# Mutating a nanobody against a biotinyl-binding domain

The target is the biotinyl-binding domain of mitochondrial methylcrotonoyl-CoA carboxylase subunit alpha from Arabidopsis thaliana.

Target sequence: SETSSHPPGTIVAPMAGLVVKVLVENEAKVDQGQPILVLEAMKMEHVVKAPSSGSIQDLKVKAGQQVSDGSALFRIK

Starting nanobody, numbered sequentially along the chain: QVQLVESGGGLVQAGGSLRLSCAASGFTISTYNNAWFRRAPGKEREFVAAIYASYPTPFYTDSVKGRFTISRDHAKNTVSLQMNSLRPEDTAVYYCATWSLNGKDQYWGQGTRVTVSA

The two are predicted to dock like this:
């Protein structure tokens, strides 16, 4: 479980769902709004996007993985 | 030498259309991810549209869905953005971007200016 805070730049799952596709790898350079991964929840695809530019860190989820609401998905540094 | 050159920008009235083109040299676009970003005056660069090599459908920012279409022409090694139903809020410098599949090598064009008048 997490402490009372995540490392700066942590992006969490907005809902429980299945990771359908991961579009980038760790250390990838990304820009604000760029699609990072696709979740399926409630029979709909939800695109998780970069909230800022930077490099992807701590990306450990993969296609086929189930995640919970609030699970850490990746960090942008 | 990798190079991206945008063209097709200009002045257009609201409700009009423009087609932006991005010519690539020094690499083959089909093996890379391709995107358009834009920077409006006084704002940060934001994502507009992308084709990822690893995903079958294009991605669009919400404000352009249904109005903009990203496409590729592999014979000409170009990426295009068809912009319909333009609004003054679409006024920006539009940048073509491409990056390697691992996301670590990124290339940007110089930009093409789009101005949408009321």
């Amino acid at each position: 479980s997490e402490t009372s805070s995540h490392p700066p730049g942590t992006i969490v799952a907005p809902m429980a769902g299945l990771v359908v596709k991961v579009l980038v790898e760790n250390e990838a350079k990304v820009d604000q709004g760029q699609p990072i991964l696709v979740l399926e929840a409630m029979k709909m695809e939800h695109v998780v996007k970069a909230p800022s530019s930077g490099s992807i860190q701590d990306l450990k989820v993969k296609a086929g993985q189930q995640v919970s609401d609030g699970s850490a998905l990746f960090r942008i540094k | 030498q990798v190079q991206l050159v945008e063209s097709g920008g200009g002045l257009v009235q609201a409700g009009g259309s423009l087609r932006l083109s991005c010519a690539a040299s020094g690499f083959t676009i089909s093996t890379y991810n391709n995107a358009w970003f834009r920077r409006a005056p006084g704002k940060e660069r934001e994502f507009v549209a992308a084709i990822y090599a690893s995903y079958p459908t294009p991605f669009y920012t919400d404000s352009v869905k249904g109005r903009f279409t990203i496409s590729r022409d592999h014979a000409k090694n170009t990426v295009s953005l068809q912009m319909n139903s333009l609004r003054p809020e679409d006024t920006a410098v539009y940048y073509c971007a491409t990056w390697s599949l691992n996301g670590k090598d990124q290339y940007w064009g110089q930009g093409t200016r789009v101005t949408v008048s009321a």

Every structure and binding outcome here is a computed prediction, not a measurement.

## Design 1

The starting nanobody, our first baseline, receives three mutations: tyrosine 52 to phenylalanine in CDR2, and asparagine 102 to serine and lysine 104 to arginine in CDR3. Tyr52 rests against target Leu23 and Pro35, hydrogen-bonding to the latter's backbone. Asn102 grazes target Glu25 and Ala28, and Lys104 pairs with Glu27.

The variant is predicted to bind about as strongly, so the baseline stays. Phe52 keeps the packing but loses the hydrogen bond. New bonds from Ser102 and Arg104 to target Glu25 may compensate.

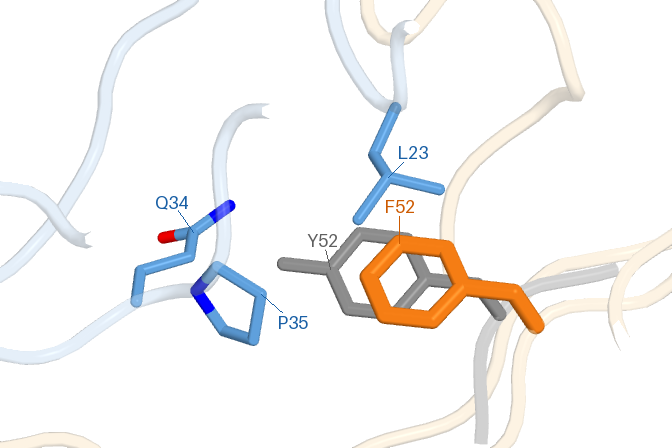
Tyrosine 52 (gray) to phenylalanine (orange), with target Leu23, Gln34 and Pro35 (blue). Dashes in these pictures mark polar contacts in a single prediction; the text goes by what most predictions agree on, which may be fewer bonds.

## Design 2

The mutations are threonine 57 to arginine in CDR2 and leucine 101 to lysine in CDR3. Neither original residue consistently touches the target.

When they enter the baseline, predicted binding is essentially unchanged, and neither is kept. Arg57 forms a salt bridge with target Glu45, while Lys101 only brushes Glu25. The charge pair may barely repay the cost of displacing water.

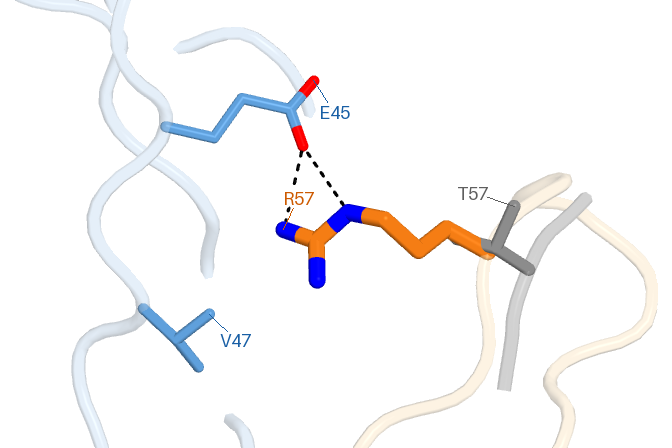
Threonine 57 to arginine, with target Glu45 and Val47.

## Design 3

In CDR3, tryptophan 99 changes to asparagine and glutamine 106 to aspartate. Trp99 lies against target Gln34, and Gln106 grazes Lys29.

The predicted effect is a large loss of binding, so the baseline stands. No reliable pose emerges. Removing a broad ring or placing an acid near target Asp31 could be responsible.

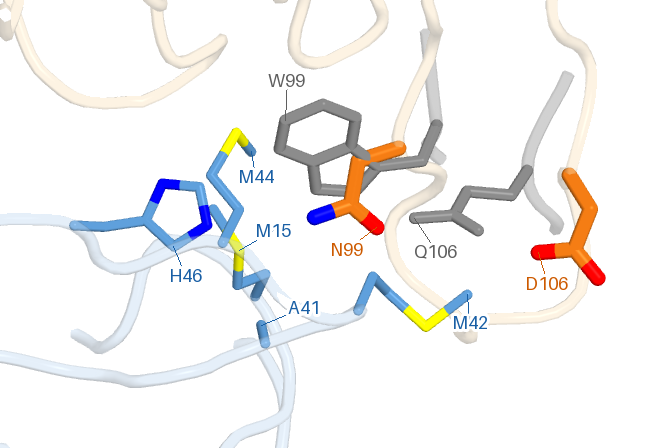
Tryptophan 99 to asparagine and glutamine 106 to aspartate, with the old binder overlaid on the new pose near target Met15, Met42 and Met44.

## Design 4

In CDR2, tyrosine 52 changes to threonine and phenylalanine 59 to tryptophan. Both original rings touch target Leu23 and Pro35, and Phe59 also covers Val38 and Val47.

This variant is expected to bind far less strongly and is discarded. Its placement is uncertain, but shrinking one side chain while enlarging the other plausibly spoils the fit to this hydrophobic patch.

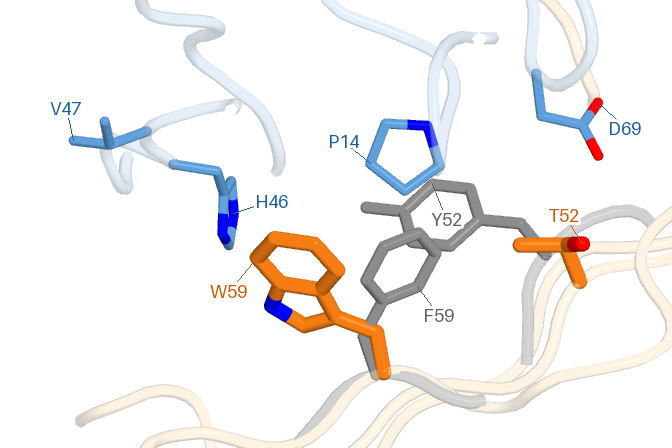
Tyrosine 52 to threonine and phenylalanine 59 to tryptophan, with the old binder overlaid on the new pose near target Pro14, His46 and Val47.

## Design 5

Phenylalanine 59 changes to tyrosine, and glycine 103 to leucine. Phe59 covers the hydrophobic patch, while Gly103 in CDR3 skims target Ala28 and Lys29.

With these mutations, predicted binding is greatly weakened, and the baseline stays. The model finds no dependable pose. A buried hydroxyl at 59 or crowding at 103 might explain the loss.

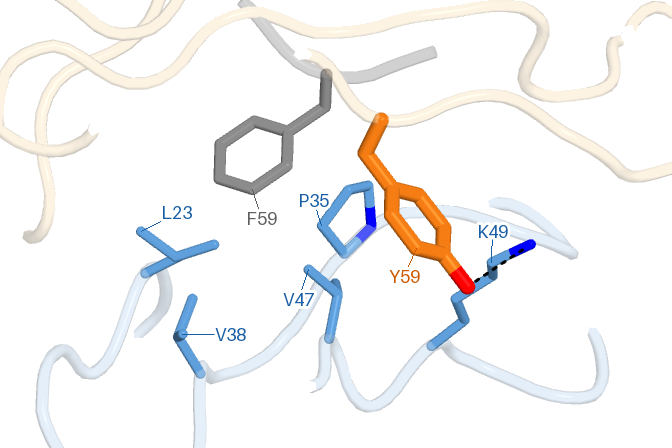
Phenylalanine 59 to tyrosine, with target Leu23, Pro35, Val38 and Val47.

## Design 6

Serine 54 changes to threonine in CDR2, and glutamine 106 to arginine. Ser54 lightly touches target Lys21 and Leu23, as Gln106 does Lys29.

The predicted effect is a large gain, and this design becomes the baseline. Arg106 forms a salt bridge with target Asp31 and a hydrogen bond with Gln34. Binder Trp108 also meets that aspartate, although binder Phe47 loses its backbone bond to target Gln32. Thr54 adds no contacts, which suggests that arginine's reach and charge matter, but neither mutation is tested alone.

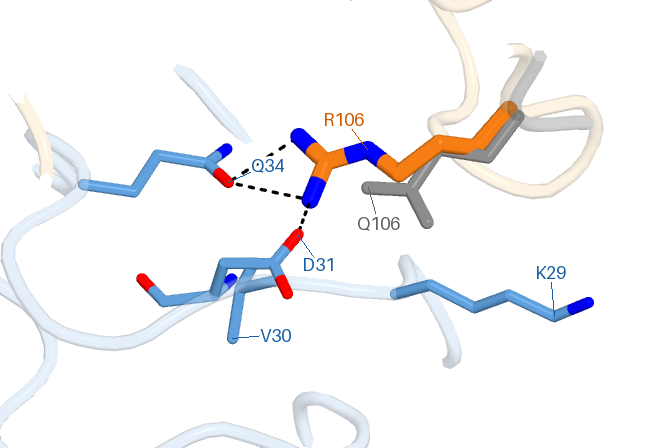
Glutamine 106 to arginine, with target Lys29, Val30, Asp31 and Gln34.

## Design 7

CDR3 receives leucine 101 to lysine, asparagine 102 to serine and lysine 104 to arginine. Leu101 and Asn102 graze target Glu25, Asn102 also brushes Ala28, and Lys104 pairs with Glu27.

The variant is predicted to bind more strongly and becomes the baseline. Arg104 keeps the salt bridge and also lies against target Glu27, while the other two positions remain peripheral. Closer packing and extra positive charge may suit this acidic stretch, although the same mutations bring no gain in the combinations of designs 1 and 2.

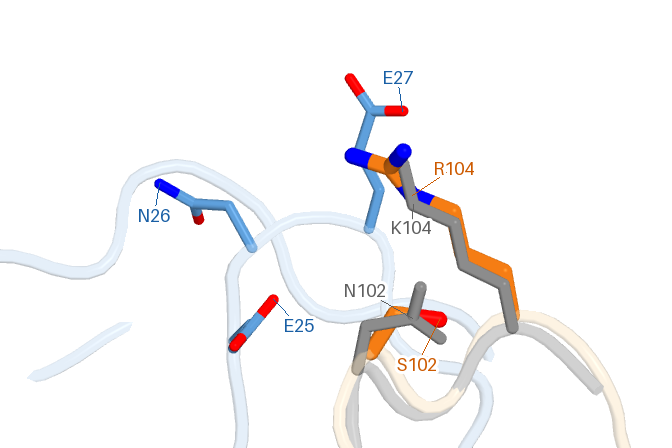
Lysine 104 to arginine and asparagine 102 to serine, with target Glu25, Asn26 and Glu27.

## Design 8

Threonine 57 changes to arginine, and aspartate 105 in CDR3 to histidine. Neither starts with a stable target contact.

When both are introduced, predicted binding hardly moves, and the baseline is retained. Arg57 pairs with target Glu45, and binder Asp62 with target Lys49, while His105 stays free. Lost packing by binder Trp99 and Trp108 may offset the new salt bridges.

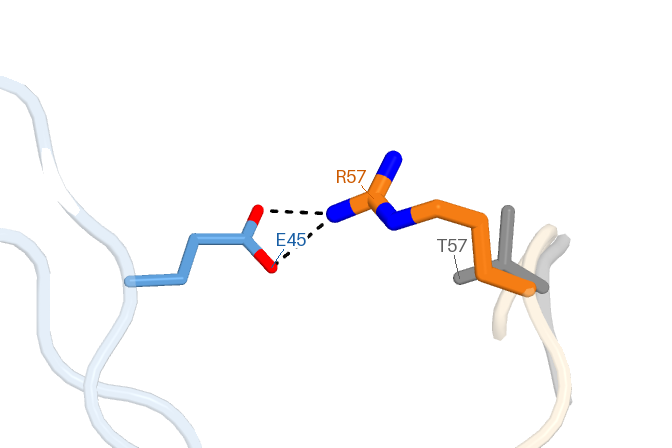
Threonine 57 to arginine, with target Glu45.

## Design 9

Alanine 53 to proline accompanies threonine 57 to arginine, at CDR2 positions without lasting target contacts.

Predicted binding is comparable to that of the baseline, which stays. Arg57 again reaches target Glu45, but binder Tyr52 and Tyr55 lose some contacts, perhaps because proline alters the loop.

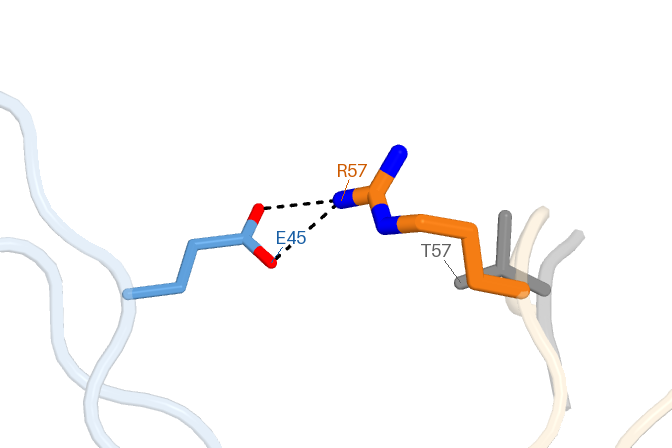
Threonine 57 to arginine, beside target Glu45.

## Design 10

The mutations are threonine 31 to aspartate in CDR1, lysine 101 to leucine and arginine 106 to phenylalanine. Thr31 has no steady partner, and Lys101 grazes target Glu25. Arg106 bonds to target Asp31, Gln34 and the Lys29 backbone.

This variant is predicted to bind much less strongly and is dropped. Binder positions 31 and 101 gain no contacts. Phe106 rests on target Lys29 but cannot reproduce arginine's polar bonds, a likely contributor to the loss.

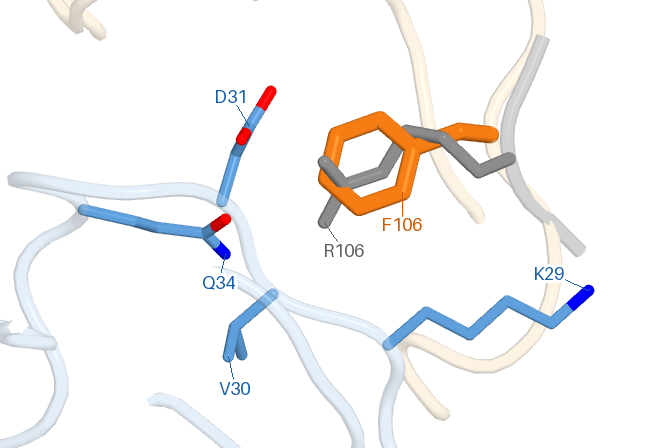
Arginine 106 to phenylalanine, with target Lys29, Val30, Asp31 and Gln34.

## Design 11

Isoleucine 29 to valine in CDR1 joins threonine 57 to arginine. Neither original side chain steadily engages the target.

Introducing them leaves predicted binding about level, so the baseline holds. Arg57 pairs with target Glu45 while binder Arg104 releases target Glu27, possibly an even trade.

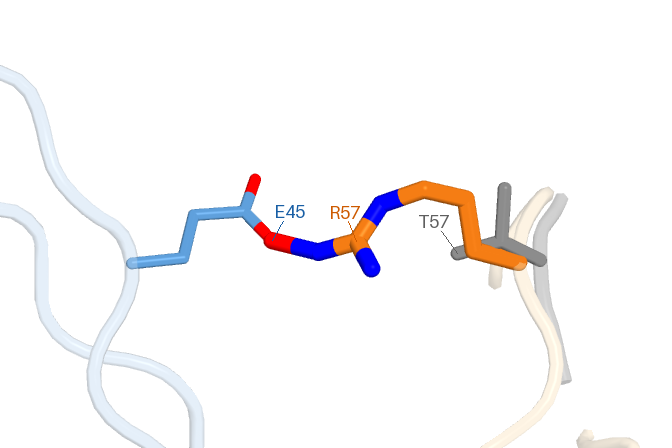
Threonine 57 to arginine, near target Glu45.

## Design 12

Phenylalanine 59 changes to alanine, and arginine 106 to aspartate. Phe59 sits on the hydrophobic patch, and Arg106 holds target Lys29, Asp31 and Gln34.

The predicted effect is sharply reduced binding, and both mutations are rejected. No pose is trustworthy. Alanine presumably leaves the patch uncovered, while aspartate could repel target Asp31.

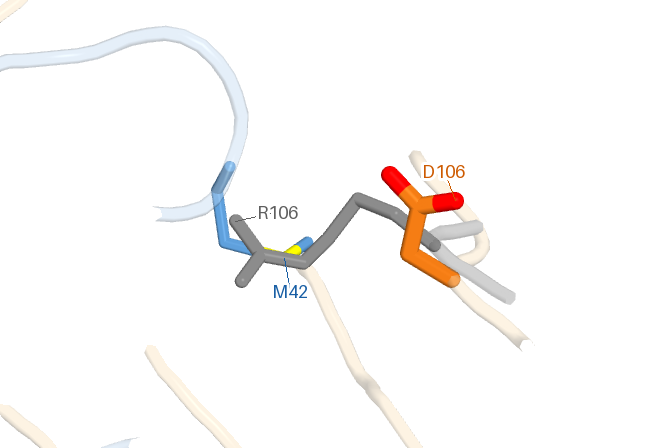
Arginine 106 to aspartate, with the old binder overlaid on the new pose near target Met42.

## Design 13

CDR3 receives lysine 101 to glutamate, arginine 104 to lysine and arginine 106 to glutamine. The original residues respectively graze target Glu25, pair with Glu27, and bond to Lys29, Asp31 and Gln34.

The variant is expected to bind far more weakly, leaving the baseline in place. Glu101 finds target Lys21, but Lys104 has no stable partner and Gln106 merely brushes target Lys29. Binder Tyr52 also loses contacts. New bonds elsewhere apparently cannot replace those lost.

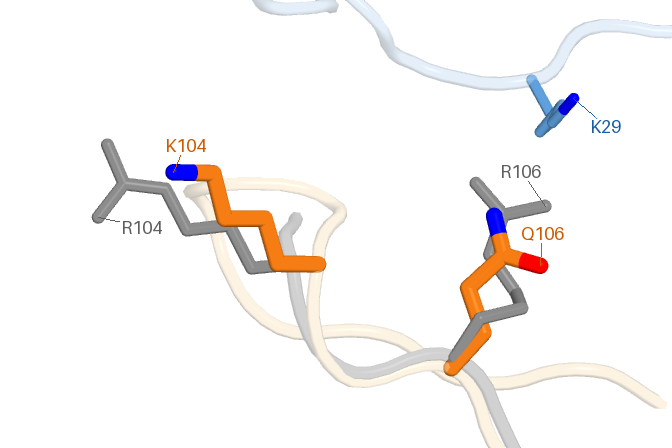
Arginine 106 to glutamine and arginine 104 to lysine, with the old binder overlaid on the new pose near target Lys29.

## Design 14

Isoleucine 29 to valine, threonine 57 to arginine and aspartate 105 to histidine alter three positions lacking steady target contacts.

When they are combined, predicted binding is essentially unchanged, and none is kept. The only new contact joins Arg57 to target Glu45, again suggesting that this salt bridge adds little.

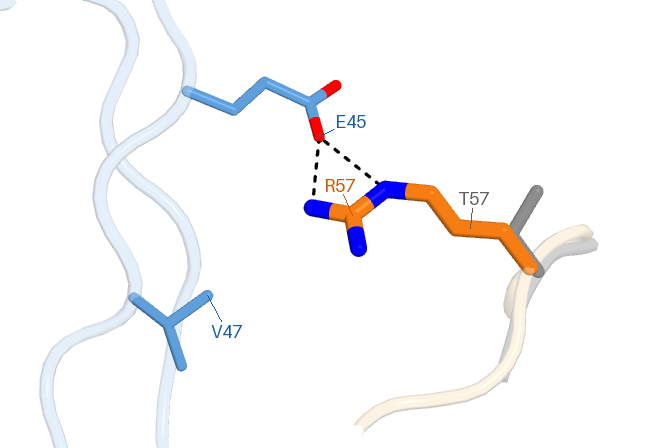
Threonine 57 to arginine, beside target Glu45 and Val47.

## Design 15

The mutations are tyrosine 55 to histidine, lysine 101 to serine and arginine 106 to leucine. Tyr55 in CDR2 lies across target Lys21, Leu23 and Val38 and hydrogen-bonds to Glu45. Lys101 skims target Glu25, and Arg106 holds Lys29, Asp31 and Gln34.

Predicted binding falls far below that of the baseline, which stays. Without a credible pose the cause is uncertain, but histidine offers less hydrophobic surface and leucine cannot form a salt bridge.

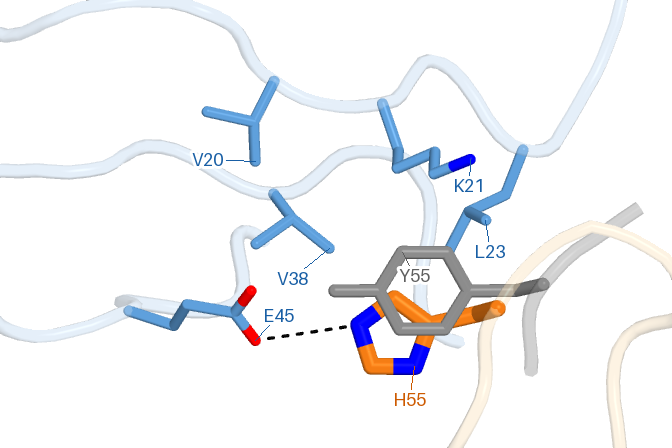
Tyrosine 55 to histidine, with target Lys21, Leu23, Val38 and Glu45.

## Design 16

Serine 100 to aspartate in CDR3 joins threonine 57 to arginine and aspartate 105 to histidine. None of the original residues consistently contacts the target.

This variant is predicted to bind more strongly and becomes the baseline. Arg57 pairs with target Glu45, and binder Asp62 with target Lys49. Binder Arg106 trades its bond to target Lys29 for packing against Val30, while binder Trp99 and Trp108 lose their packing. Only Asp100 distinguishes this design from design 8, so it appears to supply the gain in this background. It has no steady target partner, and the contacts do not explain its effect.

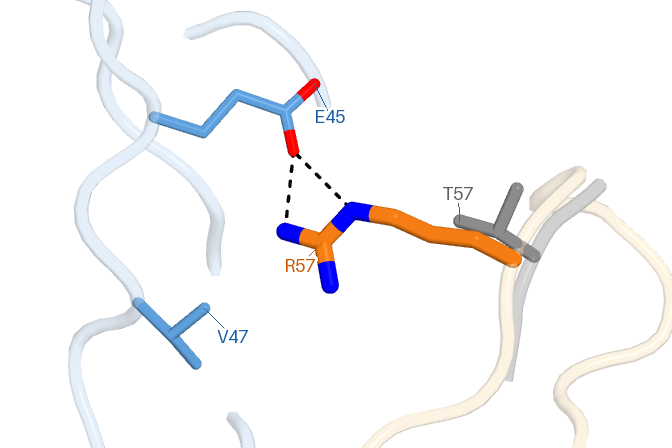
Threonine 57 to arginine, near target Glu45 and Val47.

## Design 17

Arginine 57 changes to lysine, phenylalanine 59 to histidine and arginine 106 to histidine. Arg57 pairs with target Glu45, Phe59 covers the hydrophobic patch, and Arg106 engages target Lys29, Val30, Asp31 and Gln34.

With these mutations, predicted binding is greatly weakened, and the baseline stands. The pose shifts, though Lys57 keeps the salt bridge. His59 leaves target Leu23 and Pro35. His106 hydrogen-bonds to target Asp31, which loses its salt bridges to both position 106 and binder Arg45. Poorer hydrophobic cover and lost charge pairing may both contribute.

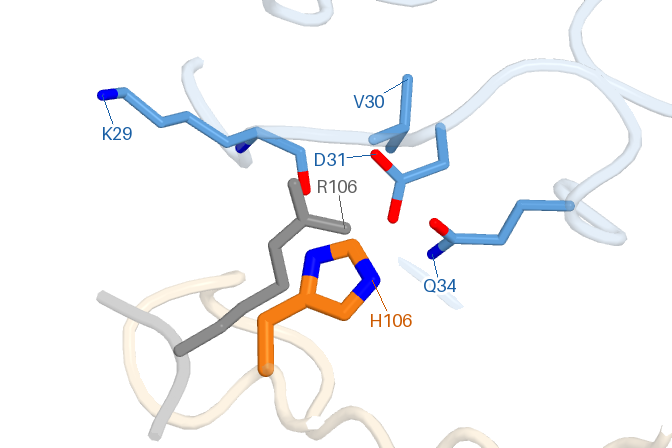
Arginine 106 to histidine, with target Lys29, Val30, Asp31 and Gln34.

## What the target wants from a binder

Design 16, which carries forward the mutations of designs 6 and 7, is the best overall. Its interface is confidently modelled, and it is predicted to bind far better than the starting nanobody.

Final sequence: QVQLVESGGGLVQAGGSLRLSCAASGFTISTYNNAWFRRAPGKEREFVAAIYATYPRPFYTDSVKGRFTISRDHAKNTVSLQMNSLRPEDTAVYYCATWDKSGRHRYWGQGTRVTVSA

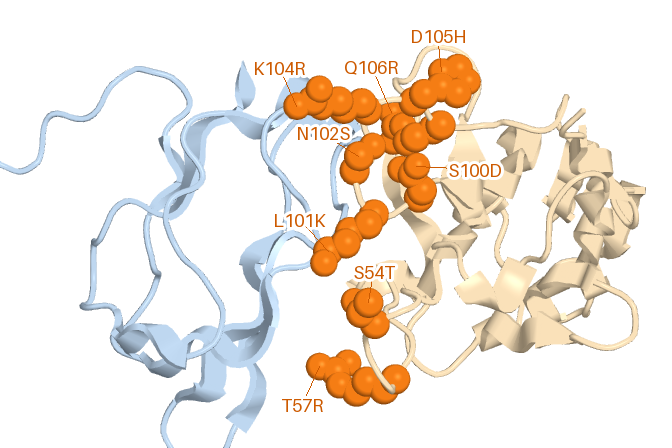
The final complex, with the target pale blue, the binder pale orange and the mutated side chains as orange spheres.

The predictions favor aromatic CDR2 residues over target Leu23, Pro35, Val38 and Val47: phenylalanine at 59, and tyrosines at 52 and 55 that add hydrogen bonds. In the binder's framework, Phe37 and Arg45 meet target Asp31, and Phe47 follows the target loop from Gln32 to Pro35, though none is tested by mutation.

They also favor long, positive CDR3 side chains, with Arg106 facing target Asp31 and Gln34 and Arg104 facing target Glu27. Asp100 appears to help alongside Arg57 and His105, whereas the Arg57 salt bridge brings no clear gain in its other combinations.

The changes to avoid are replacing Phe59, even with another ring, and removing the positive charge of Arg106. Every design that does either is predicted to bind far worse, although each carries other mutations that may share the blame.